The binder covers a surface on the beta subunit of bacterial glycine–tRNA ligase made up of an exposed strand edge, a neighbouring helix and the largely hydrophobic patch between them. The starting design, an 89-residue minibinder, lays its first helix along this patch and pairs its second strand with the target's strand.

Target sequence: MSAKDFLVELGTEELPPKALNSLGEAFLSGIEKGLKAAGLSYAAARFYAAPRRLAMLVEQLAVQQPDRTVNLDGPPLQAAFDASGNPTQAALGFAKKCGVDLQQIDKSGPKLRFSQTIAG

Starting binder sequence: QNKSVEDIAEELIVELIAKIILALGLKSADLQFIPVPKEKDVFRYRFPLKSKIKKLPLYVSSDQKKEIEKMNNLIKKVFKKYGIKFLNQ

Every structure and outcome here is a computed prediction, and none comes from an experiment.

## Mutant 1: Y45W and F47T

Both swaps fall in the binder's pairing strand. Tyr45 rests against target Phe6 and Val8, Phe47 also meets Val8, and their backbones hydrogen-bond to target Leu7, Glu9 and Gly11. What the pair produces is far weaker predicted binding than the starting design, which stays in place.

Trp45 and Thr47 only graze the target strand, their backbone bonds are gone, and the binder shifts. Disrupted strand pairing is the likely cause, although neither swap can be singled out.

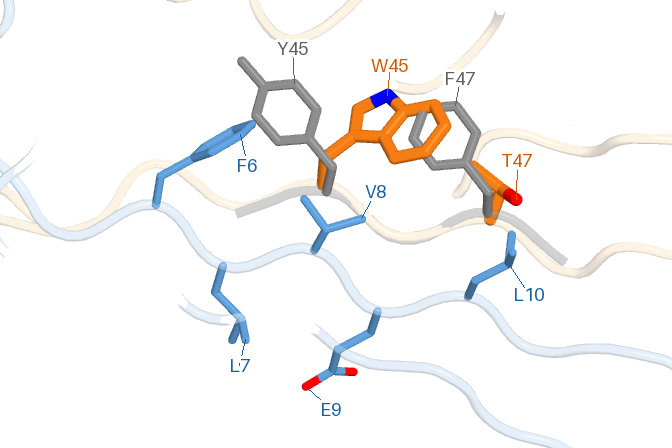
Y45W and F47T beside target Phe6 through Leu10, with old side chains in gray, new ones in orange and target residues in blue. The close-ups each come from a single predicted structure, whose polar contacts are dashed; the text follows the consensus of the predictions, so the two can differ.

## Mutant 2: F43D and F47M

Binder Phe43, early in the pairing strand, lies against target Lys4 and Phe6 and makes backbone bonds to Asp5 and Leu7. Binder Phe47 continues the pairing beside target Val8. This mutant, modelled with the target, is seemingly a much weaker binder and is dropped.

Neither new residue holds a stable contact, the binder moves, and its Asp41 and Val42 release target Asp5. A carboxylate probably suits the hydrophobic site poorly, but losing the ring at position 47 could also account for the result.

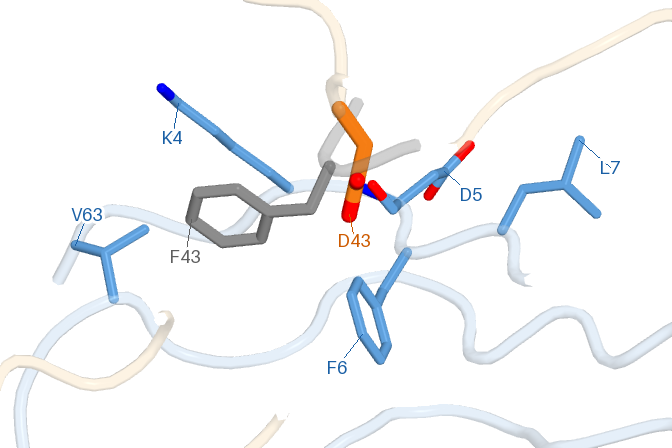
F43D with target Lys4, Asp5, Phe6, Leu7 and Val63.

## Mutant 3: K50Y

Binder Lys50, at the end of the pairing strand, only brushes target Glu13. When K50Y goes into the binder, predicted affinity rises, making this the best design so far.

Tyr50 has the same marginal contact, so the interface does not explain the gain. Tyrosine favors strand conformations and may steady this segment.

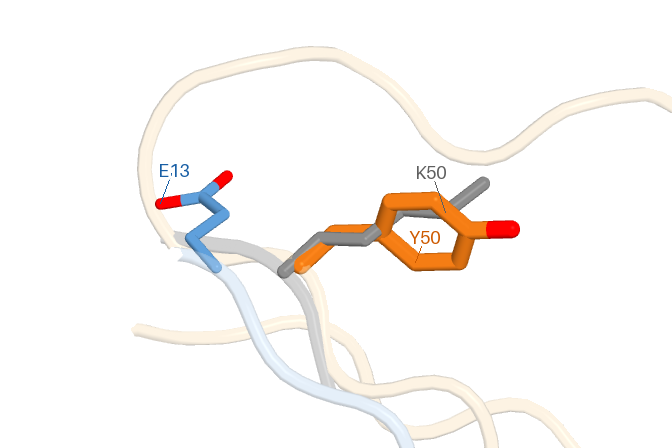
K50Y next to target Glu13.

## Mutant 4: Y45R

This swap puts a long, charged side chain where binder Tyr45 meets target Phe6 and Val8. One would expect the mutant to bind about as tightly as the best design so far, and Tyr45 is retained.

Arg45 gives up the ring's packing but keeps the backbone bonds to target Leu7 and Glu9. Elsewhere, binder Glu6 gains a salt bridge to target Lys4, and binder Ile13 reaches target Phe27 and Ile31. Either these additions compensate, or the backbone matters more than the side chain here.

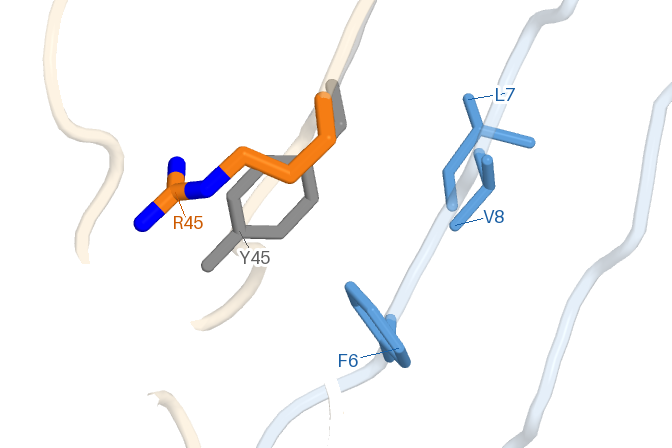
Y45R alongside target Phe6, Leu7 and Val8.

## Mutant 5: L12P

Leu12, in the binder's first helix, sits against Ile31, Gly34 and Leu35 of the target helix. What L12P produces in the model is far weaker binding, and it is discarded.

Pro12 finds no lasting contact, and the binder adopts a different pose. Proline lacks the amide hydrogen needed within a helix, so it probably distorts the helix as well as removing leucine's hydrophobic surface.

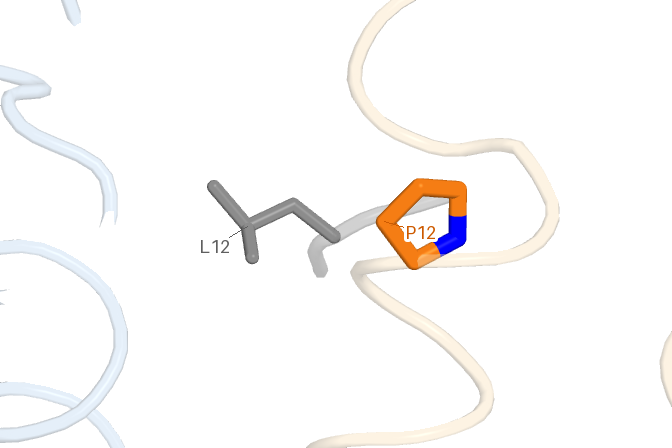
L12P, with the earlier binder superimposed on the mutant's pose and no target residue drawn.

## Mutant 6: F43Y and P48D

In the pairing strand, binder Phe43 contacts target Lys4 and Phe6, while binder Pro48 hardly reaches target Gly11. The mutant, modelled in the complex, appears to be a stronger binder, and both swaps join K50Y in the best design so far.

Tyr43 preserves the old contacts and extends to target Leu61 and Val63, whereas Asp48 stays peripheral. Binder Ile8 gains target Ala38 and Gln65, although binder Val5 and Ile20 lose some packing. Tyrosine's longer reach may help, as may removing proline from a strand, but the contributions cannot be separated.

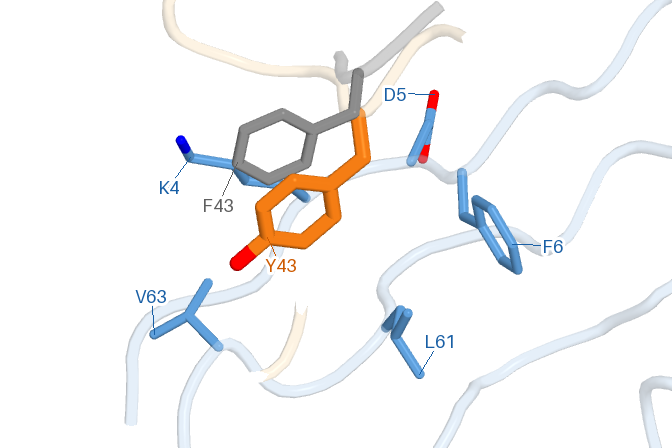
F43Y among target Lys4, Asp5, Phe6, Leu61 and Val63.

## Mutant 7: N2L and R46I

Asn2, in the binder's opening loop, skims target Ala119 and Gly120. Arg46, in its pairing strand, now lies near the like-charged target Arg53. With both swaps in place, computed affinity falls, and neither is kept.

Leu2 only grazes target Arg68, as Ile46 does target Glu9, and binder Tyr43 loses target Leu61. Relieving the charge repulsion brings no net benefit, perhaps because Arg46 can also pair with target Glu9, as it does in the starting design. This mutant alone cannot assign the loss.

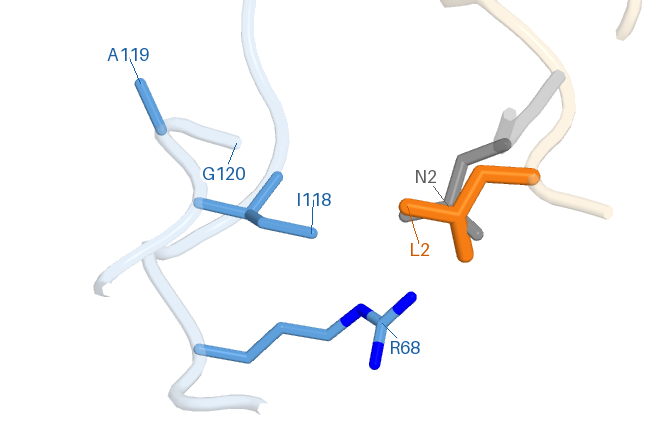
N2L with target Arg68, Ile118, Ala119 and Gly120.

## Mutant 8: L16N

Leu16, in the binder's first helix, faces Phe27, Gly30 and Ile31 on the target helix. One would expect the L16N mutant to bind more tightly than the best design so far, which it replaces.

Asn16 touches the same residues, and neighbouring binder Ile17 gains target Phe27. A polar amide is not an obvious match for this nonpolar surface. Its slightly smaller size may let the helices settle together more favorably, though the contacts only hint at this.

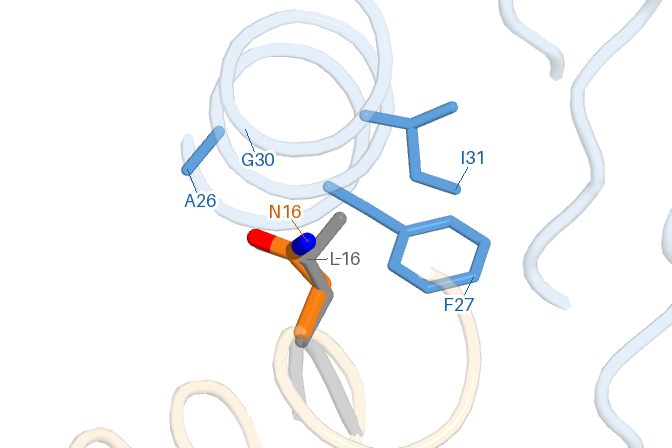
L16N facing target Ala26, Phe27, Gly30 and Ile31.

## Mutant 9: Y45F

Binder Tyr45 now leans on target Phe6 while pairing with Leu7 and Glu9, and this swap removes only its hydroxyl. What Y45F produces is essentially unaltered predicted binding, so tyrosine stays.

Phe45 reproduces those contacts, and binder Val5 regains target Leu61. The hydroxyl seems to contribute little.

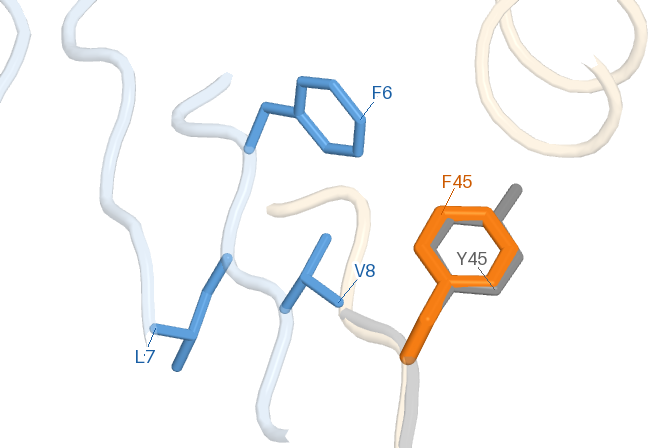
Y45F beside target Phe6, Leu7 and Val8.

## Mutant 10: I8V and R44N

Ile8, in the binder's first helix, touches target Ala38, Leu40 and Gln65. Arg44, in its pairing strand, lies over target Leu7 and forms a salt bridge with Glu9. The modelled mutant is seemingly no different as a binder and is not adopted.

The shorter Val8 retains only target Leu40, and Asn44 scarcely reaches the target strand. The lost contacts appear dispensable, which is plausible for a salt bridge that competes with water.

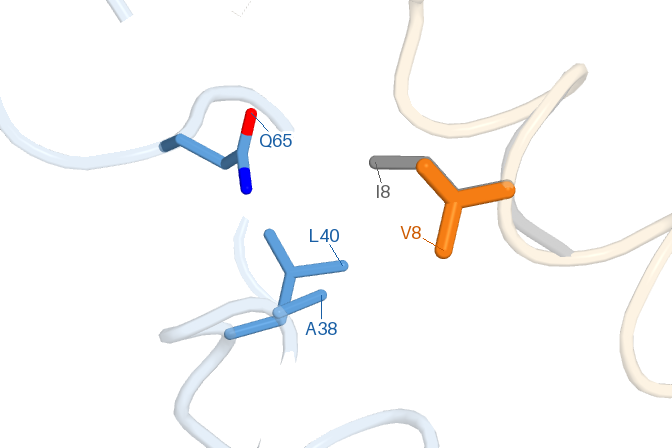
I8V with target Ala38, Leu40 and Gln65.

## Mutant 11: A9L

Ala9 points its methyl group from the binder's first helix toward target Phe6. When leucine takes its place, predicted affinity holds, and the design keeps alanine.

Leu9 adds target Leu61, but binder Val5 loses target Val63 and binder Ile8 loses target Leu40. The extra bulk seems to redistribute packing without improving it.

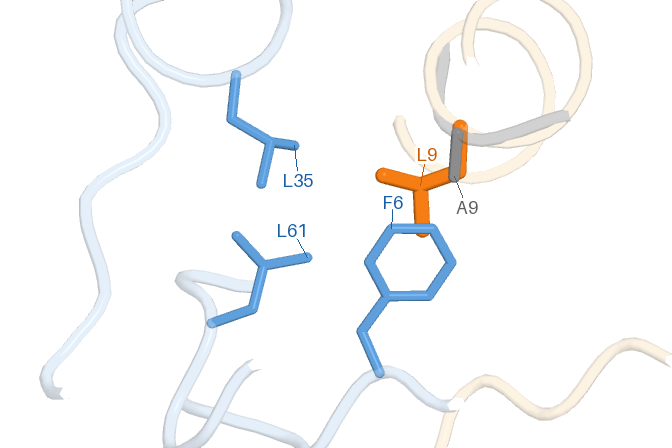
A9L near target Phe6, Leu35 and Leu61.

## Mutant 12: N16F and L31K

Binder Asn16 lies against target Phe27, Gly30 and Ile31, and Leu31, in the binder's first strand, has only a glancing contact with target Leu10. One would expect this mutant to bind far more weakly than the best design so far, and it is set aside.

Phe16 trades target Ile31 for Ala26, Lys31 has no stable partner on the target, and binder Ile17 and Ile20 lose target Phe27. The large ring may wedge the helices apart, or the lysine may unsettle the binder's own fold.

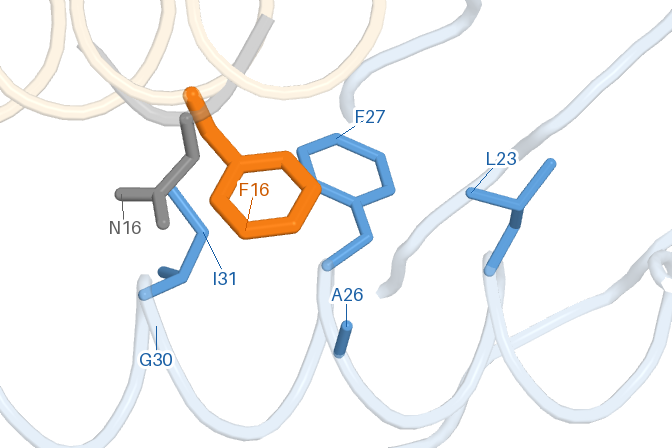
N16F with target Leu23, Ala26, Phe27, Gly30 and Ile31.

## Mutant 13: N2L

N2L now appears alone, in a design where binder Asn2 hydrogen-bonds to the backbone of target Ala119. What it produces is much the same computed binding, and Asn2 remains.

Leu2 makes no persistent contact, so that hydrogen bond seems to be worth little. The result also points to R46I as the likelier cause of the loss in mutant 7, although the backgrounds differ at position 16.

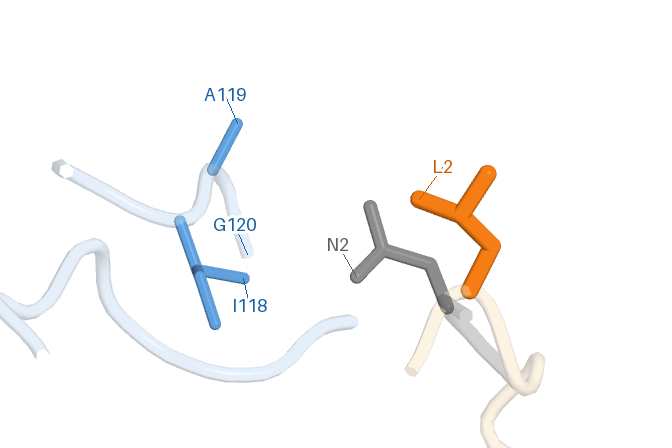
N2L beside target Ile118, Ala119 and Gly120.

## Mutant 14: V5N and N16E

Both swaps lie in the binder's first helix, where Val5 meets target Leu40, Val63 and Gln64, and Asn16 meets target Phe27, Gly30 and Ile31. Modelled with the target, the mutant is seemingly a weaker binder and is not carried forward.

Asn5 keeps target Leu40 and Val63 and hydrogen-bonds to the backbone of Ala62, while Glu16 retains its predecessor's contacts. Binder Ile8 and Ile13 lose some packing. Stripping water from a new amide or a charge on these nonpolar surfaces may be costly, but neither swap is isolated.

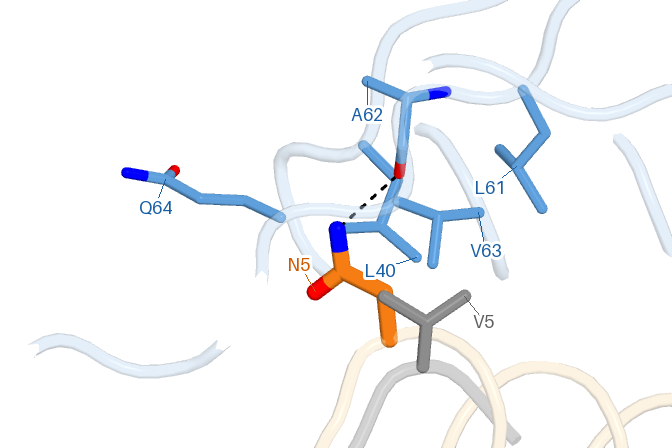
V5N with target Leu40 and Leu61 through Gln64.

## Mutant 15: L12F

Binder Leu12 now fits against Gly34 and Leu35 of the target helix. When phenylalanine replaces it, predicted affinity falls, so leucine stays.

Phe12 touches the same residues, but the surrounding contacts rearrange. Some form, including binder Tyr45 with target Val8, while binder Ile8 loses target Ala38 and binder Ile13 loses target Phe6. The rigid ring probably fits between the helices less well than leucine.

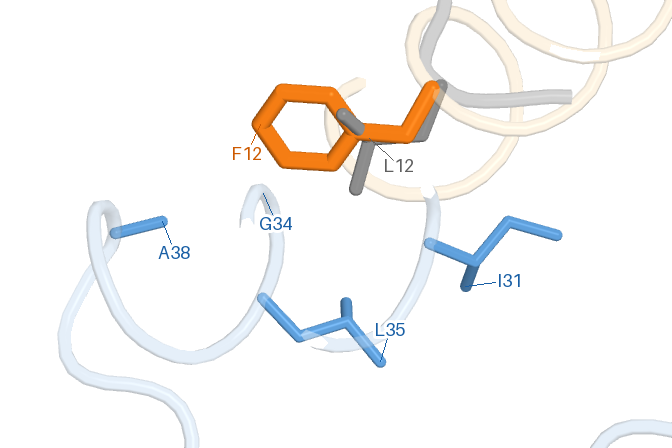
L12F facing target Ile31, Gly34, Leu35 and Ala38.

## Mutant 16: L31I

Leu31, in the binder's first strand, sits at the fringe of the interface near target Leu10. One would expect the L31I mutant to bind about as tightly as the best design so far, which is unchanged.

Ile31 has no consistent contact with the target. A conservative hydrophobic swap so far out presumably disturbs little.

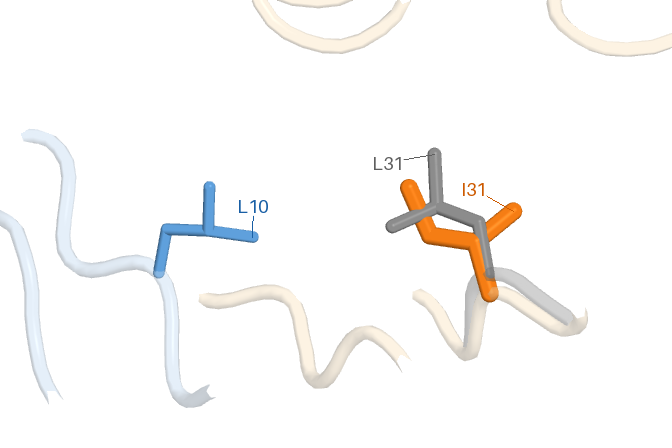
L31I with target Leu10.

## Mutant 17: D41W and R44I

Binder Asp41, in the loop before the pairing strand, makes a backbone bond to target Asp5, and binder Arg44 engages target Leu7 and Glu9. What these swaps produce is no clear change in predicted binding, and neither is taken up.

Trp41 preserves the backbone bond, while Ile44 only brushes target Leu7. Binder Arg46 takes over the salt bridge to target Glu9 and binder Lys52 engages target Glu13, which may offset the loss.

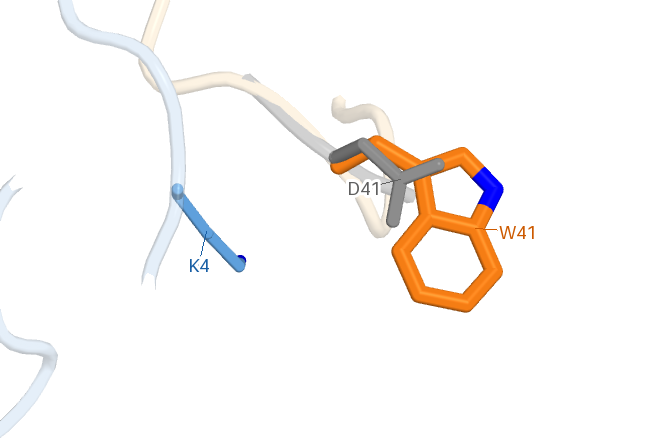
D41W near target Lys4.

## Mutant 18: S51Y

Binder Ser51, in the loop after the pairing strand, hydrogen-bonds to target Glu13 through its backbone and side chain. The modelled S51Y mutant appears to bind about equally well, and serine is retained.

Tyr51 keeps the backbone bond, rests on target Glu13 and hydrogen-bonds to the backbone of Glu13 and Glu14. Binder Lys52 and Ile53 also engage target Glu13. These additions bring no evident benefit, possibly because ordering an exposed loop costs as much as they return.

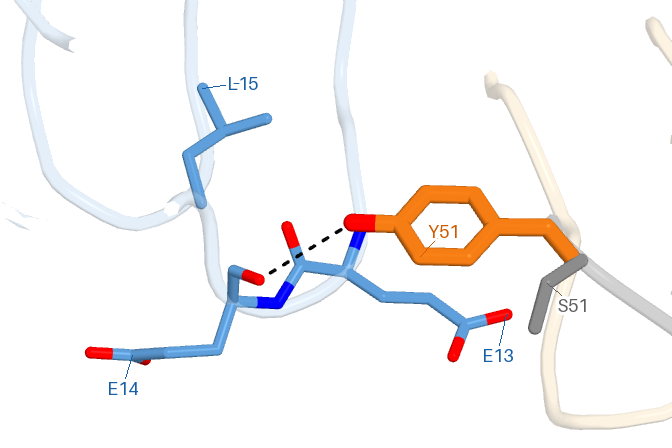
S51Y alongside target Glu13, Glu14 and Leu15.

## Mutant 19: F47Q

Phe47, in the binder's pairing strand, now holds the target through backbone bonds to Glu9 and Gly11. When glutamine goes in, predicted affinity falls sharply, and the swap is rejected.

Gln47 keeps no stable contact, and the binder takes a different pose. Since the ring has no clear packing against the target in this design, it may instead brace the strand within the binder. That reading also fits mutants 1 and 2, which place threonine and methionine here.

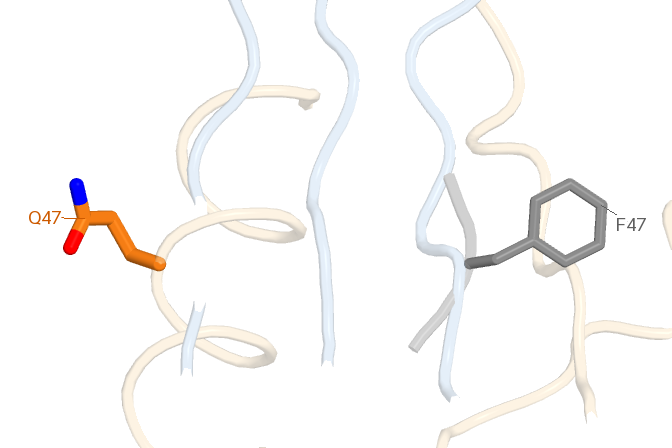
F47Q, with the earlier binder overlaid on the mutant's pose and no target residue drawn.

## The final design and the target's preferences

The best design overall is mutant 8, which carries L16N, F43Y, P48D and K50Y. It is predicted to bind far better than the starting design, and its interface is modelled with confidence.

Final binder sequence: QNKSVEDIAEELIVENIAKIILALGLKSADLQFIPVPKEKDVYRYRFDLYSKIKKLPLYVSSDQKKEIEKMNNLIKKVFKKYGIKFLNQ

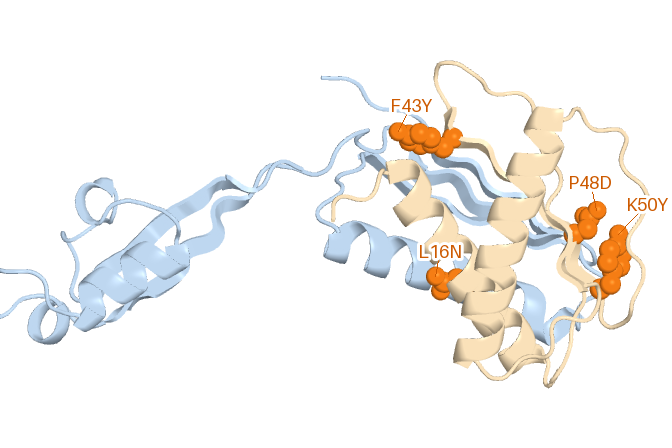
The whole final complex, with the target in pale blue, the binder in pale orange and the side chains that differ from the start as orange spheres.

The predictions favor a binder strand that pairs with the target from Asp5 to Gly11. They prefer phenylalanine at binder position 47, tyrosine at 50, and an aromatic ring at 43, best as Tyr43 together with Asp48. Positions 41, 44 and 45 accept quite different side chains provided the backbone pairing survives, while Arg46 is probably worth keeping.

Along the binder's helix, they favor leucine at 12 and a compact, neutral asparagine at 16, with nonpolar residues at 5, 8, 9, 13, 17, 20 and 24 covering the hydrophobic patch. Extra contacts from positions 9 and 51 offer no predicted gain. The clearest things to avoid are proline or phenylalanine at 12 and loss of the ring at 47. Aspartate at 43 and a bulky or charged residue at 16 also look unfavorable, although that evidence comes only from paired swaps.